# Minibinder design review: D-dopachrome decarboxylase

Target, D-dopachrome decarboxylase: MPFVELDTNLPAGRVPAGLEKRLCAATAAILSKPEDRVNVTLRPGLAMAVNGSTDPCAQLIISSIGVVGTAEENRGHSARFFEFLTKEMGLGQDRVPSEAPRRVRE

Starting minibinder: SNYRAVLRLPSPFSSDGVEMEYIAKAFDKNGNFLEEKSFISNKSIAEALDDLLDEFYSKFDVKDIKKVQLIGRDKKGRISEAIFERLN

Modelled complex:
């Protein structure tokens, strides 16, 4: 039975509506478990210090209890959770704000 | 078997193409330090963790690795962390 905790210091209004249900579905798909056996707790608006910083951040904790999986079967799971968080929580990035619209093509 | 995985990400999160300085550590079932690696990569911390697990499992018996911890620093000094730990 997977237990999933998503903690963030982002205010609740900055977190997409329905994120907890979509995280249930994503966890079920990633771990190949029944969705009704996934437990998600979403905690926005927390006072958090992560690695000594109170800047905006998120923490995802996944605990799988009583379910057997080999280490080899877990390949790729972290990347899929990372992709989910990036898409849903948005953005973040060290990249340069990229581009103004360029070149009218006529 | 049971496991625990942790992702700690700054927001904005690292995305594709962001250069990261990574330090990886592996620990055995008794908590003893097995190996440390430092490297630079533009992979996400989650992708880098998966690659490291594959590498460590090719070097060590899978059951001998209890925990793998990966810490990454971007150019602005923001820190990401990923942990995979087998529980009994």
């Amino acid at each position: 039975m997977p237990f999933v905790e998503l903690d963030t210091n982002l205010p609740a209004g900055r977190v997409p509506a329905g994120l907890e249900k979509r995280l249930c579905a994503a966890t079920a798909a990633i771990l190949s478990k029944p969705e009704d056996r996934v437990n998600v707790t979403l905690r926005p608006g927390l006072a958090m210090a992560v690695n000594g910083s109170t800047d905006p951040c998120a923490q995802l904790i996944i605990s799988s209890i009583g379910v057997v999986g080999t280490a080899e079967e877990n390949r790729g799971h972290s990347a899929r959770f990372f992709e989910f968080l990036t898409k849903e929580m948005g953005l973040g990035q060290d990249r340069v704000p990229s581009e103004a619209p360029r070149r009218v093509r006529e | 078997s049971n496991y625990r995985a942790v992702l700690r990400l700054p927001s904005p999160f690292s995305s594709d193409g962001v250069e990261m300085e990574y330090i990886a550590k592996a620990f055995d079932k008794n908590g003893n330090f097995l190996e440390e690696k430092s490297f630079i990569s533009n992979k996400s911390i989650a992708e880098a963790l998966d690659d490291l697990l594959d590498e460590f499992y090719s070097k060590f018996d899978v059951k001998d690795i209890k925990k793998v911890q990966l810490i990454g620093r971007d150019k602005k000094g923001r820190i990401s962390e990923a942990i995979f730990e087998r529980l009994n």

Nothing here has been measured; all structures and binding effects are computed predictions.

## Round 1: V62A

V62A leaves computed binding about level with the starting design, which remains the reference. Neither valine nor the smaller alanine makes a consistent target contact from this binder loop, so there is probably little to lose by trimming it.

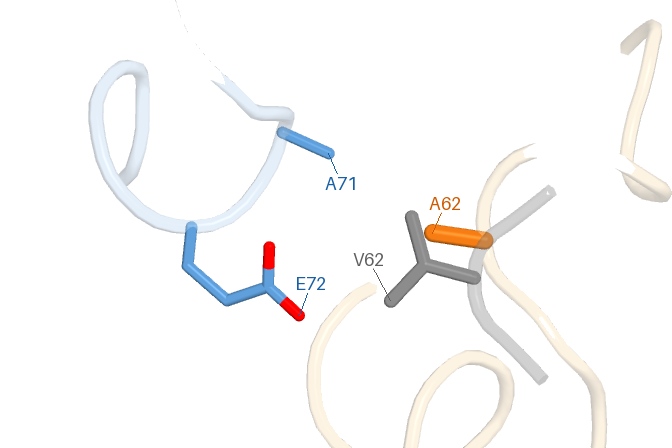
V62A with target A71 and E72; the old side chain is gray, the new one orange and target residues blue. The close-ups each come from a single predicted structure, whose polar contacts are dashed; the discussion ignores those that don't recur across predictions.

## Round 2: P12S and F13S

Together, P12S and F13S have a neutral predicted effect and are not kept. Binder P12 rests against target G92 and Q93, and its loop neighbor F13 against target L85, T86 and M89. The serines only graze target L91 and G92. Giving up a buried ring might be expected to hurt, and the contacts do not clearly explain the tolerance.

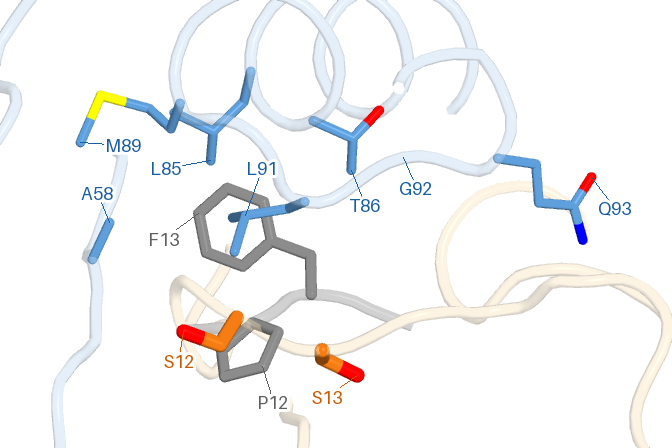
P12S and F13S with target A58, L85, T86, M89, L91, G92 and Q93.

## Round 3: A5L

With A5L, the modelled interaction gets stronger, and this variant becomes the reference. Position 5 lies in the binder's first strand, where alanine offers only a backbone hydrogen bond to target I62. Leucine keeps that bond and adds side-chain packing against target I62 and S78. The larger hydrophobic group probably fills space between the target's strand and helix. New hydrogen bonds from binder Y3 to target H77 and from binder A46 to target S78 may also contribute.

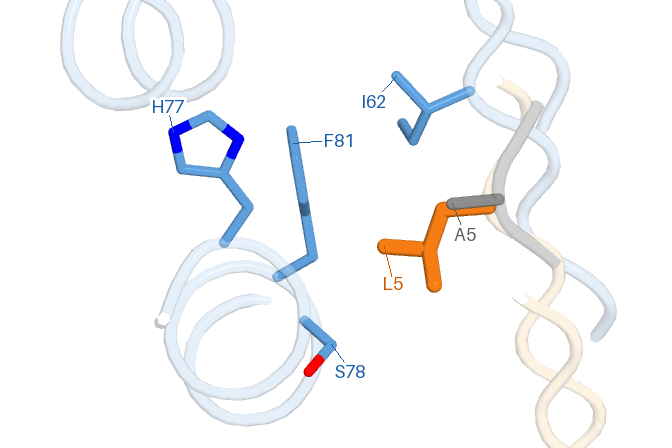
A5L with target I62, H77, S78 and F81.

## Round 4: R8L

The R8L variant is predicted to bind more weakly and is dropped. On the binder's first strand, R8 lies against target V50 and Q59 and hydrogen-bonds to the latter. Leucine preserves the packing but has no polar group to offer the glutamine, so the missing hydrogen bond is the likely cost.

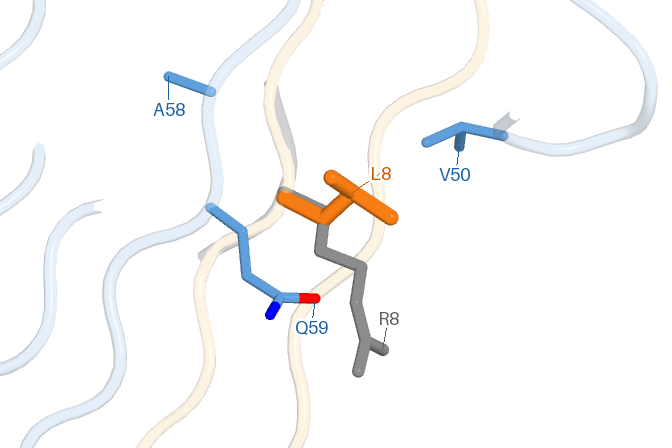
R8L with target V50, A58 and Q59.

## Round 5: F13I

Computed binding holds steady with F13I, so the reference stands. In that design, binder F13 leans on target F82. Isoleucine does too, while also reaching target L91 and G92 and forming a backbone hydrogen bond with L91. These extra loop contacts bring no evident advantage.

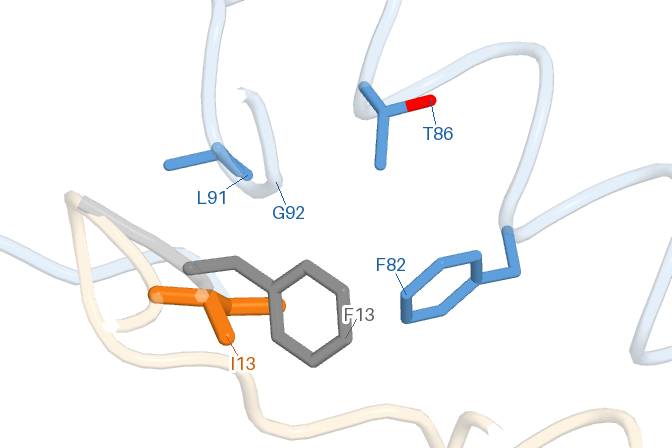
F13I with target F82, T86, L91 and G92.

## Round 6: S44E

S44E makes no appreciable predicted difference and is set aside. Serine and glutamate both sit against target F82 from the loop before the binder's first helix. The added carboxylate finds no charged partner, which may be why it adds nothing.

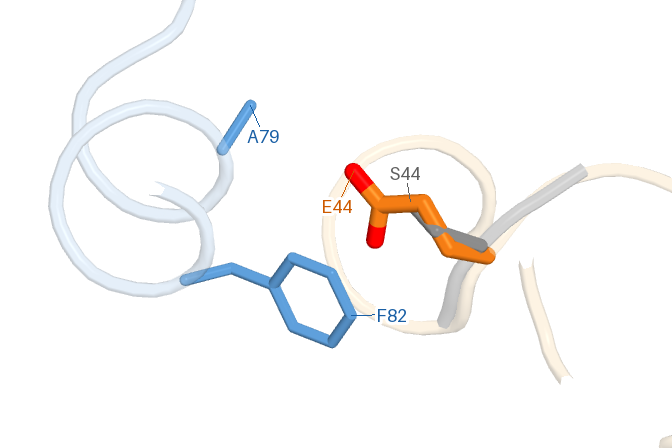
S44E with target A79 and F82.

## Round 7: Y3W and E47H

Computed binding goes up with Y3W and E47H, and both join A5L in the reference. On the first strand, binder Y3 packs against target S64, pairs with its backbone and hydrogen-bonds to target H77. Tryptophan keeps the pairing, spreads its larger ring across target L31, I62, S64 and N74, and exchanges the H77 bond for bonds to S64 and N74.

In the binder's first helix, E47 has no lasting target contact, whereas histidine meets target A79. The broader aromatic packing at position 3 is a plausible source of the gain, but neither substitution is tested alone, so the credit belongs to the pair.

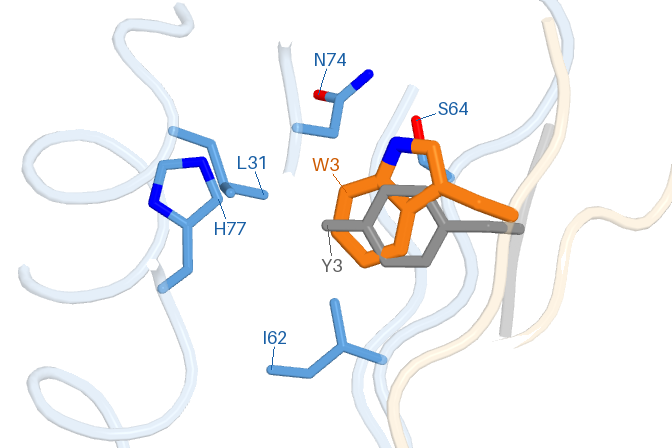
Y3W with target L31, I62, S64, N74 and H77.

## Round 8: R78K

The modelled interaction is about as strong with R78K, which is not carried forward. From the binder's fifth strand, arginine forms a salt bridge with target D94, while lysine forms one with target D55. One charge pair appears to stand in for the other.

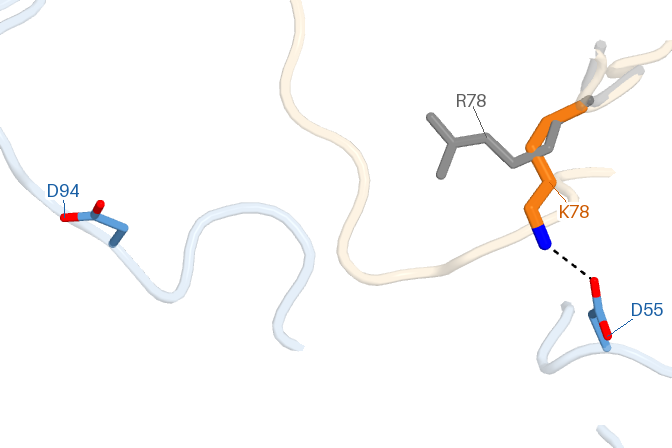
R78K with target D55 and D94.

## Round 9: R4I

R4I has a neutral predicted effect, and arginine stays. Packing at this first-strand position moves from target I61 to S63. Isoleucine suits a strand, and the result suggests that the positive charge is dispensable here.

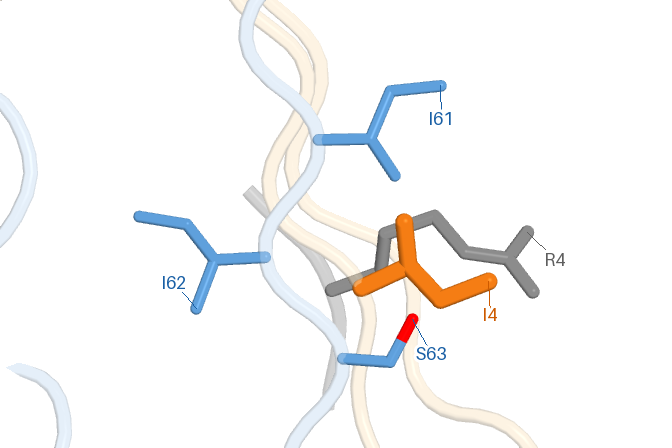
R4I with target I61, I62 and S63.

## Round 10: S15Q

S15Q is predicted to bind about as tightly as the reference and is not adopted. The binder's loop serine touches target Q93 and hydrogen-bonds to it, while the longer glutamine lies against target F82 instead. The polar contact seems easy to give up.

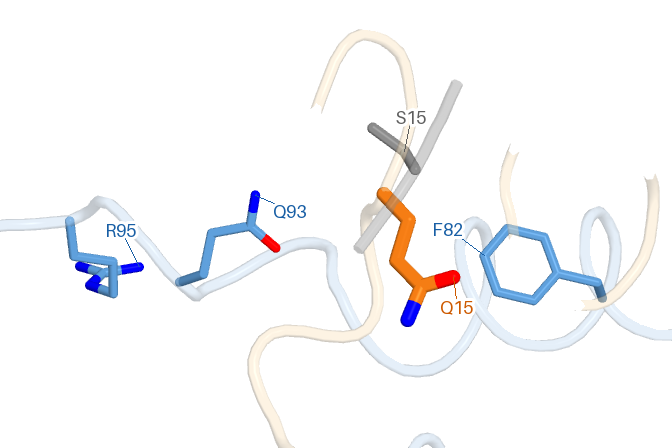
S15Q with target F82, Q93 and R95.

## Round 11: S15T

With S15T, computed binding is essentially unchanged, and the reference keeps serine. Threonine loses the hydrogen bond to target Q93 and only brushes target F82, T86 and Q93. Both replacements therefore suggest that this bond contributes little.

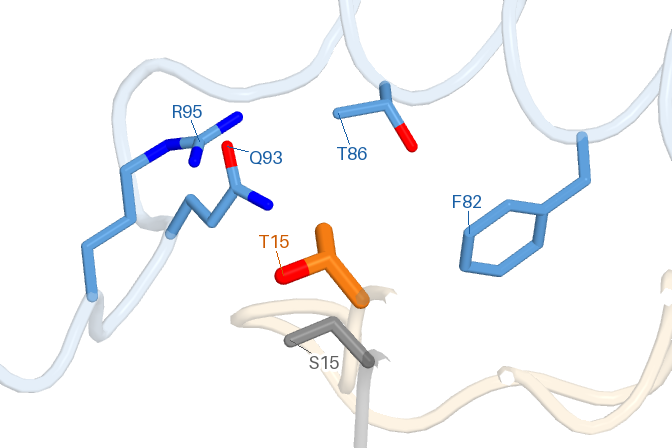
S15T with target F82, T86, Q93 and R95.

## Round 12: S11Y

The predicted effect of S11Y is positive, and it enters the reference. Serine in this binder loop contacts only target P56, through packing and a backbone hydrogen bond. Tyrosine retains both, extends to target L10, C57 and M89, and hydrogen-bonds to the M89 backbone. It probably suits the site because its ring covers nonpolar side chains while its hydroxyl reaches a polar backbone group. Nearby, binder F13 gains contact with target A58 and M89 and leaves target L91.

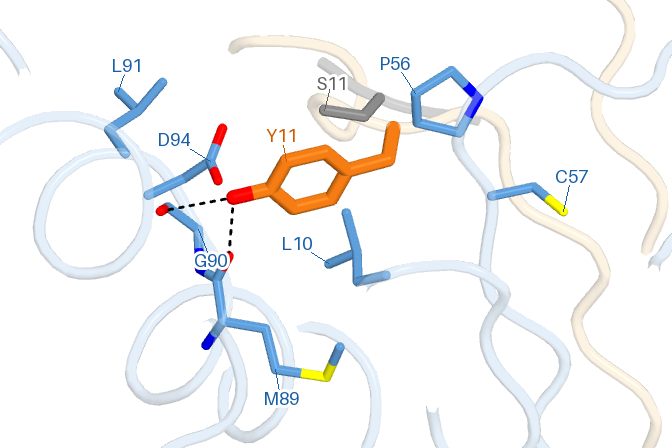
S11Y with target L10, P56, C57, M89, G90, L91 and D94.

## Round 13: A46L and H47D

The modelled interaction gets weaker with A46L and H47D, so neither is kept. In the binder's first helix, A46 sits against target S78 and F82 and makes a backbone hydrogen bond to S78. Leucine adds contact with target A79 but loses that bond, while aspartate at binder position 47 touches A79 as histidine does. Leucine may be too bulky where the helices meet, or the new charge may be unfavorable; this round cannot separate the two.

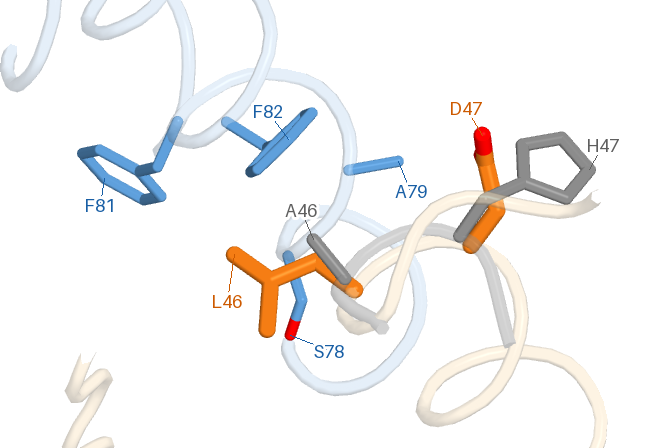
A46L and H47D with target S78, A79, F81 and F82.

## Round 14: R4P

Computed binding goes down sharply with R4P, and the reference is retained. Proline contacts target I62 and S63 in place of I61, and neighboring binder W3 loses its packing against target L31 and I62. Since isoleucine is tolerated here, losing arginine is an unlikely cause. Proline lacks an amide hydrogen and restricts the backbone, so it probably distorts the first strand and shifts the tryptophan.

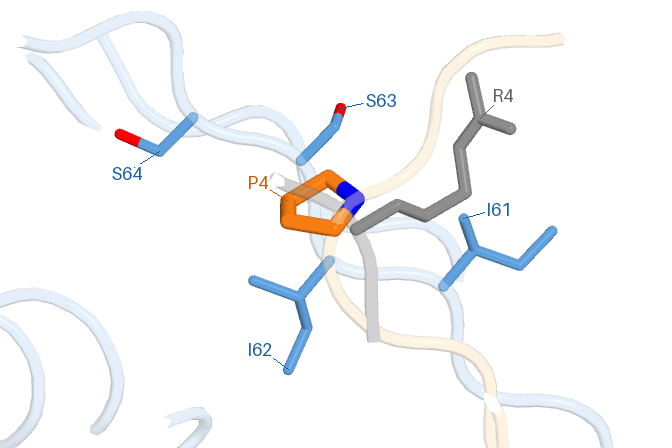
R4P with target I61, I62, S63 and S64.

## Round 15: E81Q and R86M

Combining E81Q and R86M leaves predicted binding much the same, and neither is carried forward. Both lie on the binder's fifth strand. Position 81 gives up a marginal contact with target N51, while position 86 goes from skimming target N74 to resting on target A71. Both seem peripheral, though opposing effects could cancel.

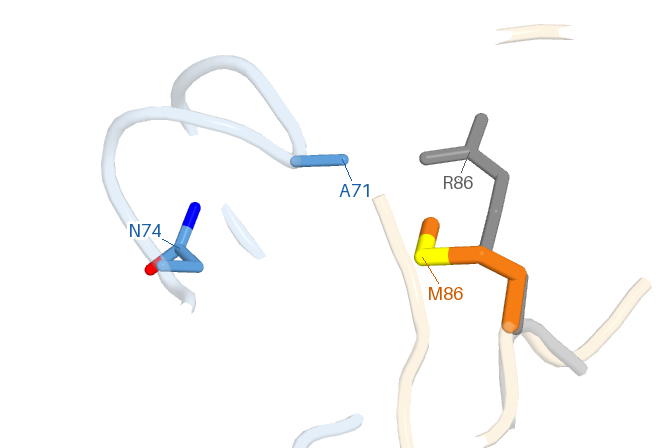
R86M with target A71 and N74.

## Round 16: L5I

L5I has little effect on the modelled interaction, so leucine remains. Isoleucine preserves the backbone bond to target I62 and the packing against I62 and S78, although it misses target G76. Hydrophobic bulk appears to matter more than branching at this strand position.

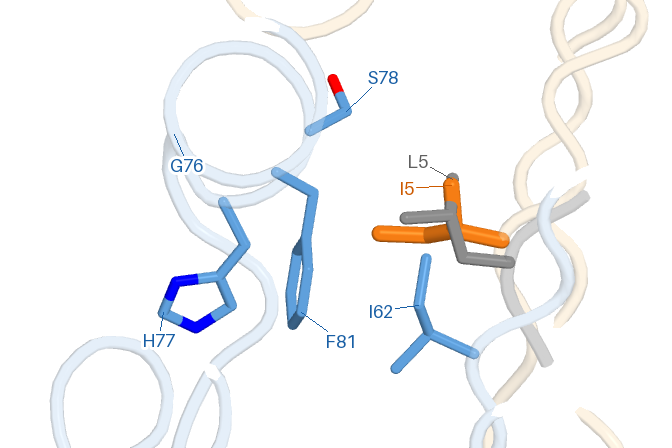
L5I with target I62, G76, H77, S78 and F81.

## Round 17: R4F

For R4F, the predicted effect is neutral, and the reference stands. Phenylalanine gives up arginine's contact with target I61 and makes only glancing contact with target I62 and S63. Tolerance of such different side chains supports the inference that proline's penalty comes from the backbone.

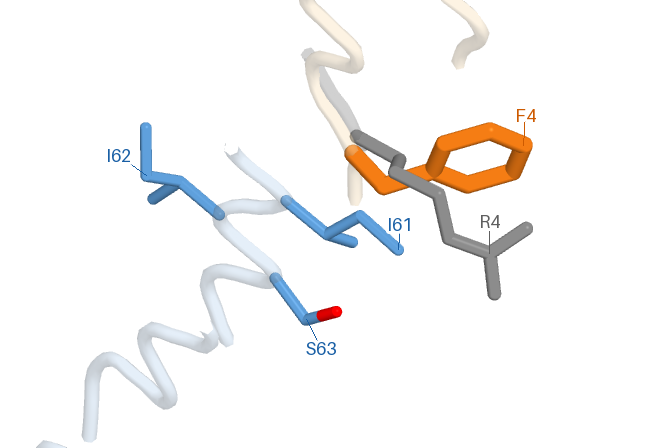
R4F with target I61, I62 and S63.

## Round 18: Y11P and S58K

The variant with Y11P and S58K is predicted to bind more weakly and is dropped. Proline in the binder loop still touches target P56 and C57, but it loses tyrosine's reach to target L10 and M89 and the hydrogen bonds to P56 and M89. Binder position 58, in the first helix, has no consistent target contact as serine or lysine. The contacts point toward Y11P, although the pairing leaves that unproven.

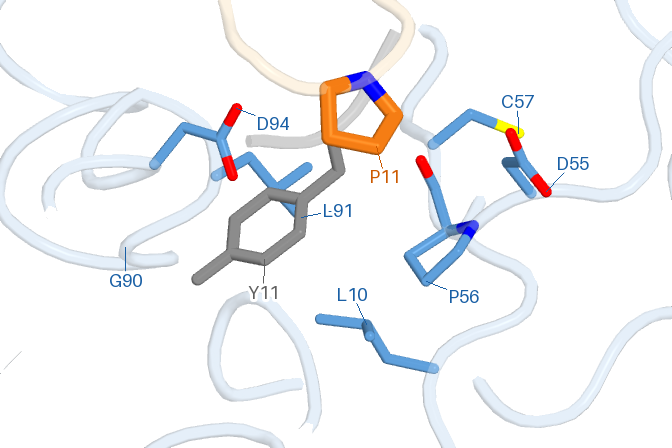
Y11P with target L10, D55, P56, C57, G90, L91 and D94.

## Round 19: F84G

Computed binding stays about level with F84G, which is not adopted. On the binder's fifth strand, F84 covers target N74, R75 and G76, whereas glycine scarcely reaches N74. New contacts from binder W3 to target H77 and binder D50 to target G76 may compensate, or the ring may simply contribute little.

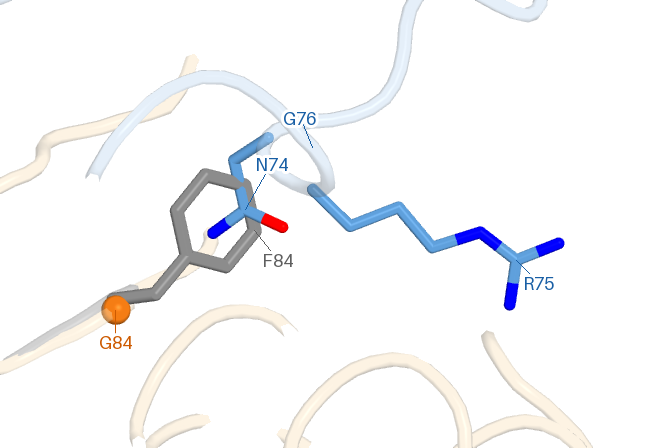
F84G with target N74, R75 and G76.

## The resulting design

The best design carries Y3W, A5L, S11Y and E47H and is predicted to bind far more tightly than the start.

Its sequence: SNWRLVLRLPYPFSSDGVEMEYIAKAFDKNGNFLEEKSFISNKSIAHALDDLLDEFYSKFDVKDIKKVQLIGRDKKGRISEAIFERLN

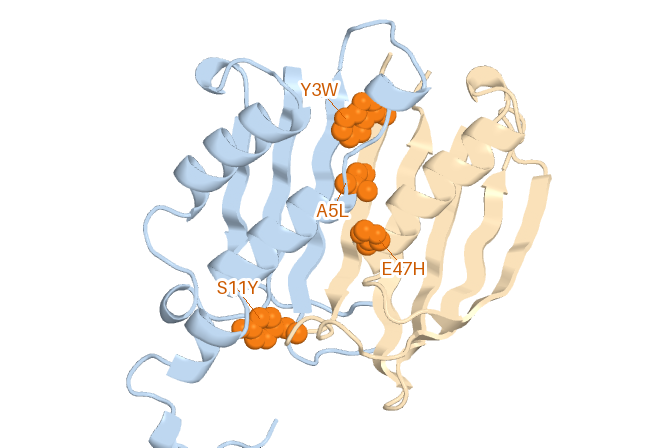
The whole final complex, with the target pale blue, the binder pale orange and side chains that differ from the start as orange spheres.

## What this target wants from a binder

The predictions favor a binder strand and adjoining loop whose positions 3, 5, 7, 9 and 11 pair with the backbone of target S64, I62, L60, A58 and P56. Along this stretch they favor leucine or isoleucine at 5, a hydrogen-bonding side chain such as arginine at 8 facing target Q59, and tyrosine at 11 reaching target L10 and M89. Tryptophan at binder position 3, against target L31 and I62, is favored in combination with histidine at 47.

The binder's first helix supplies a second surface, with small A46 against target S78 and F82, and H47 against target A79. Binder D54 forms a salt bridge with target R75, though no substitution tests its worth. Binder positions 12, 13, 15, 44, 62, 78, 81, 84 and 86 tolerate the replacements tried, and position 4 accepts arginine, isoleucine or phenylalanine.

Above all, the predictions favor avoiding proline at binder position 4. They also disfavor leucine at 8, A46L combined with H47D, and Y11P combined with S58K.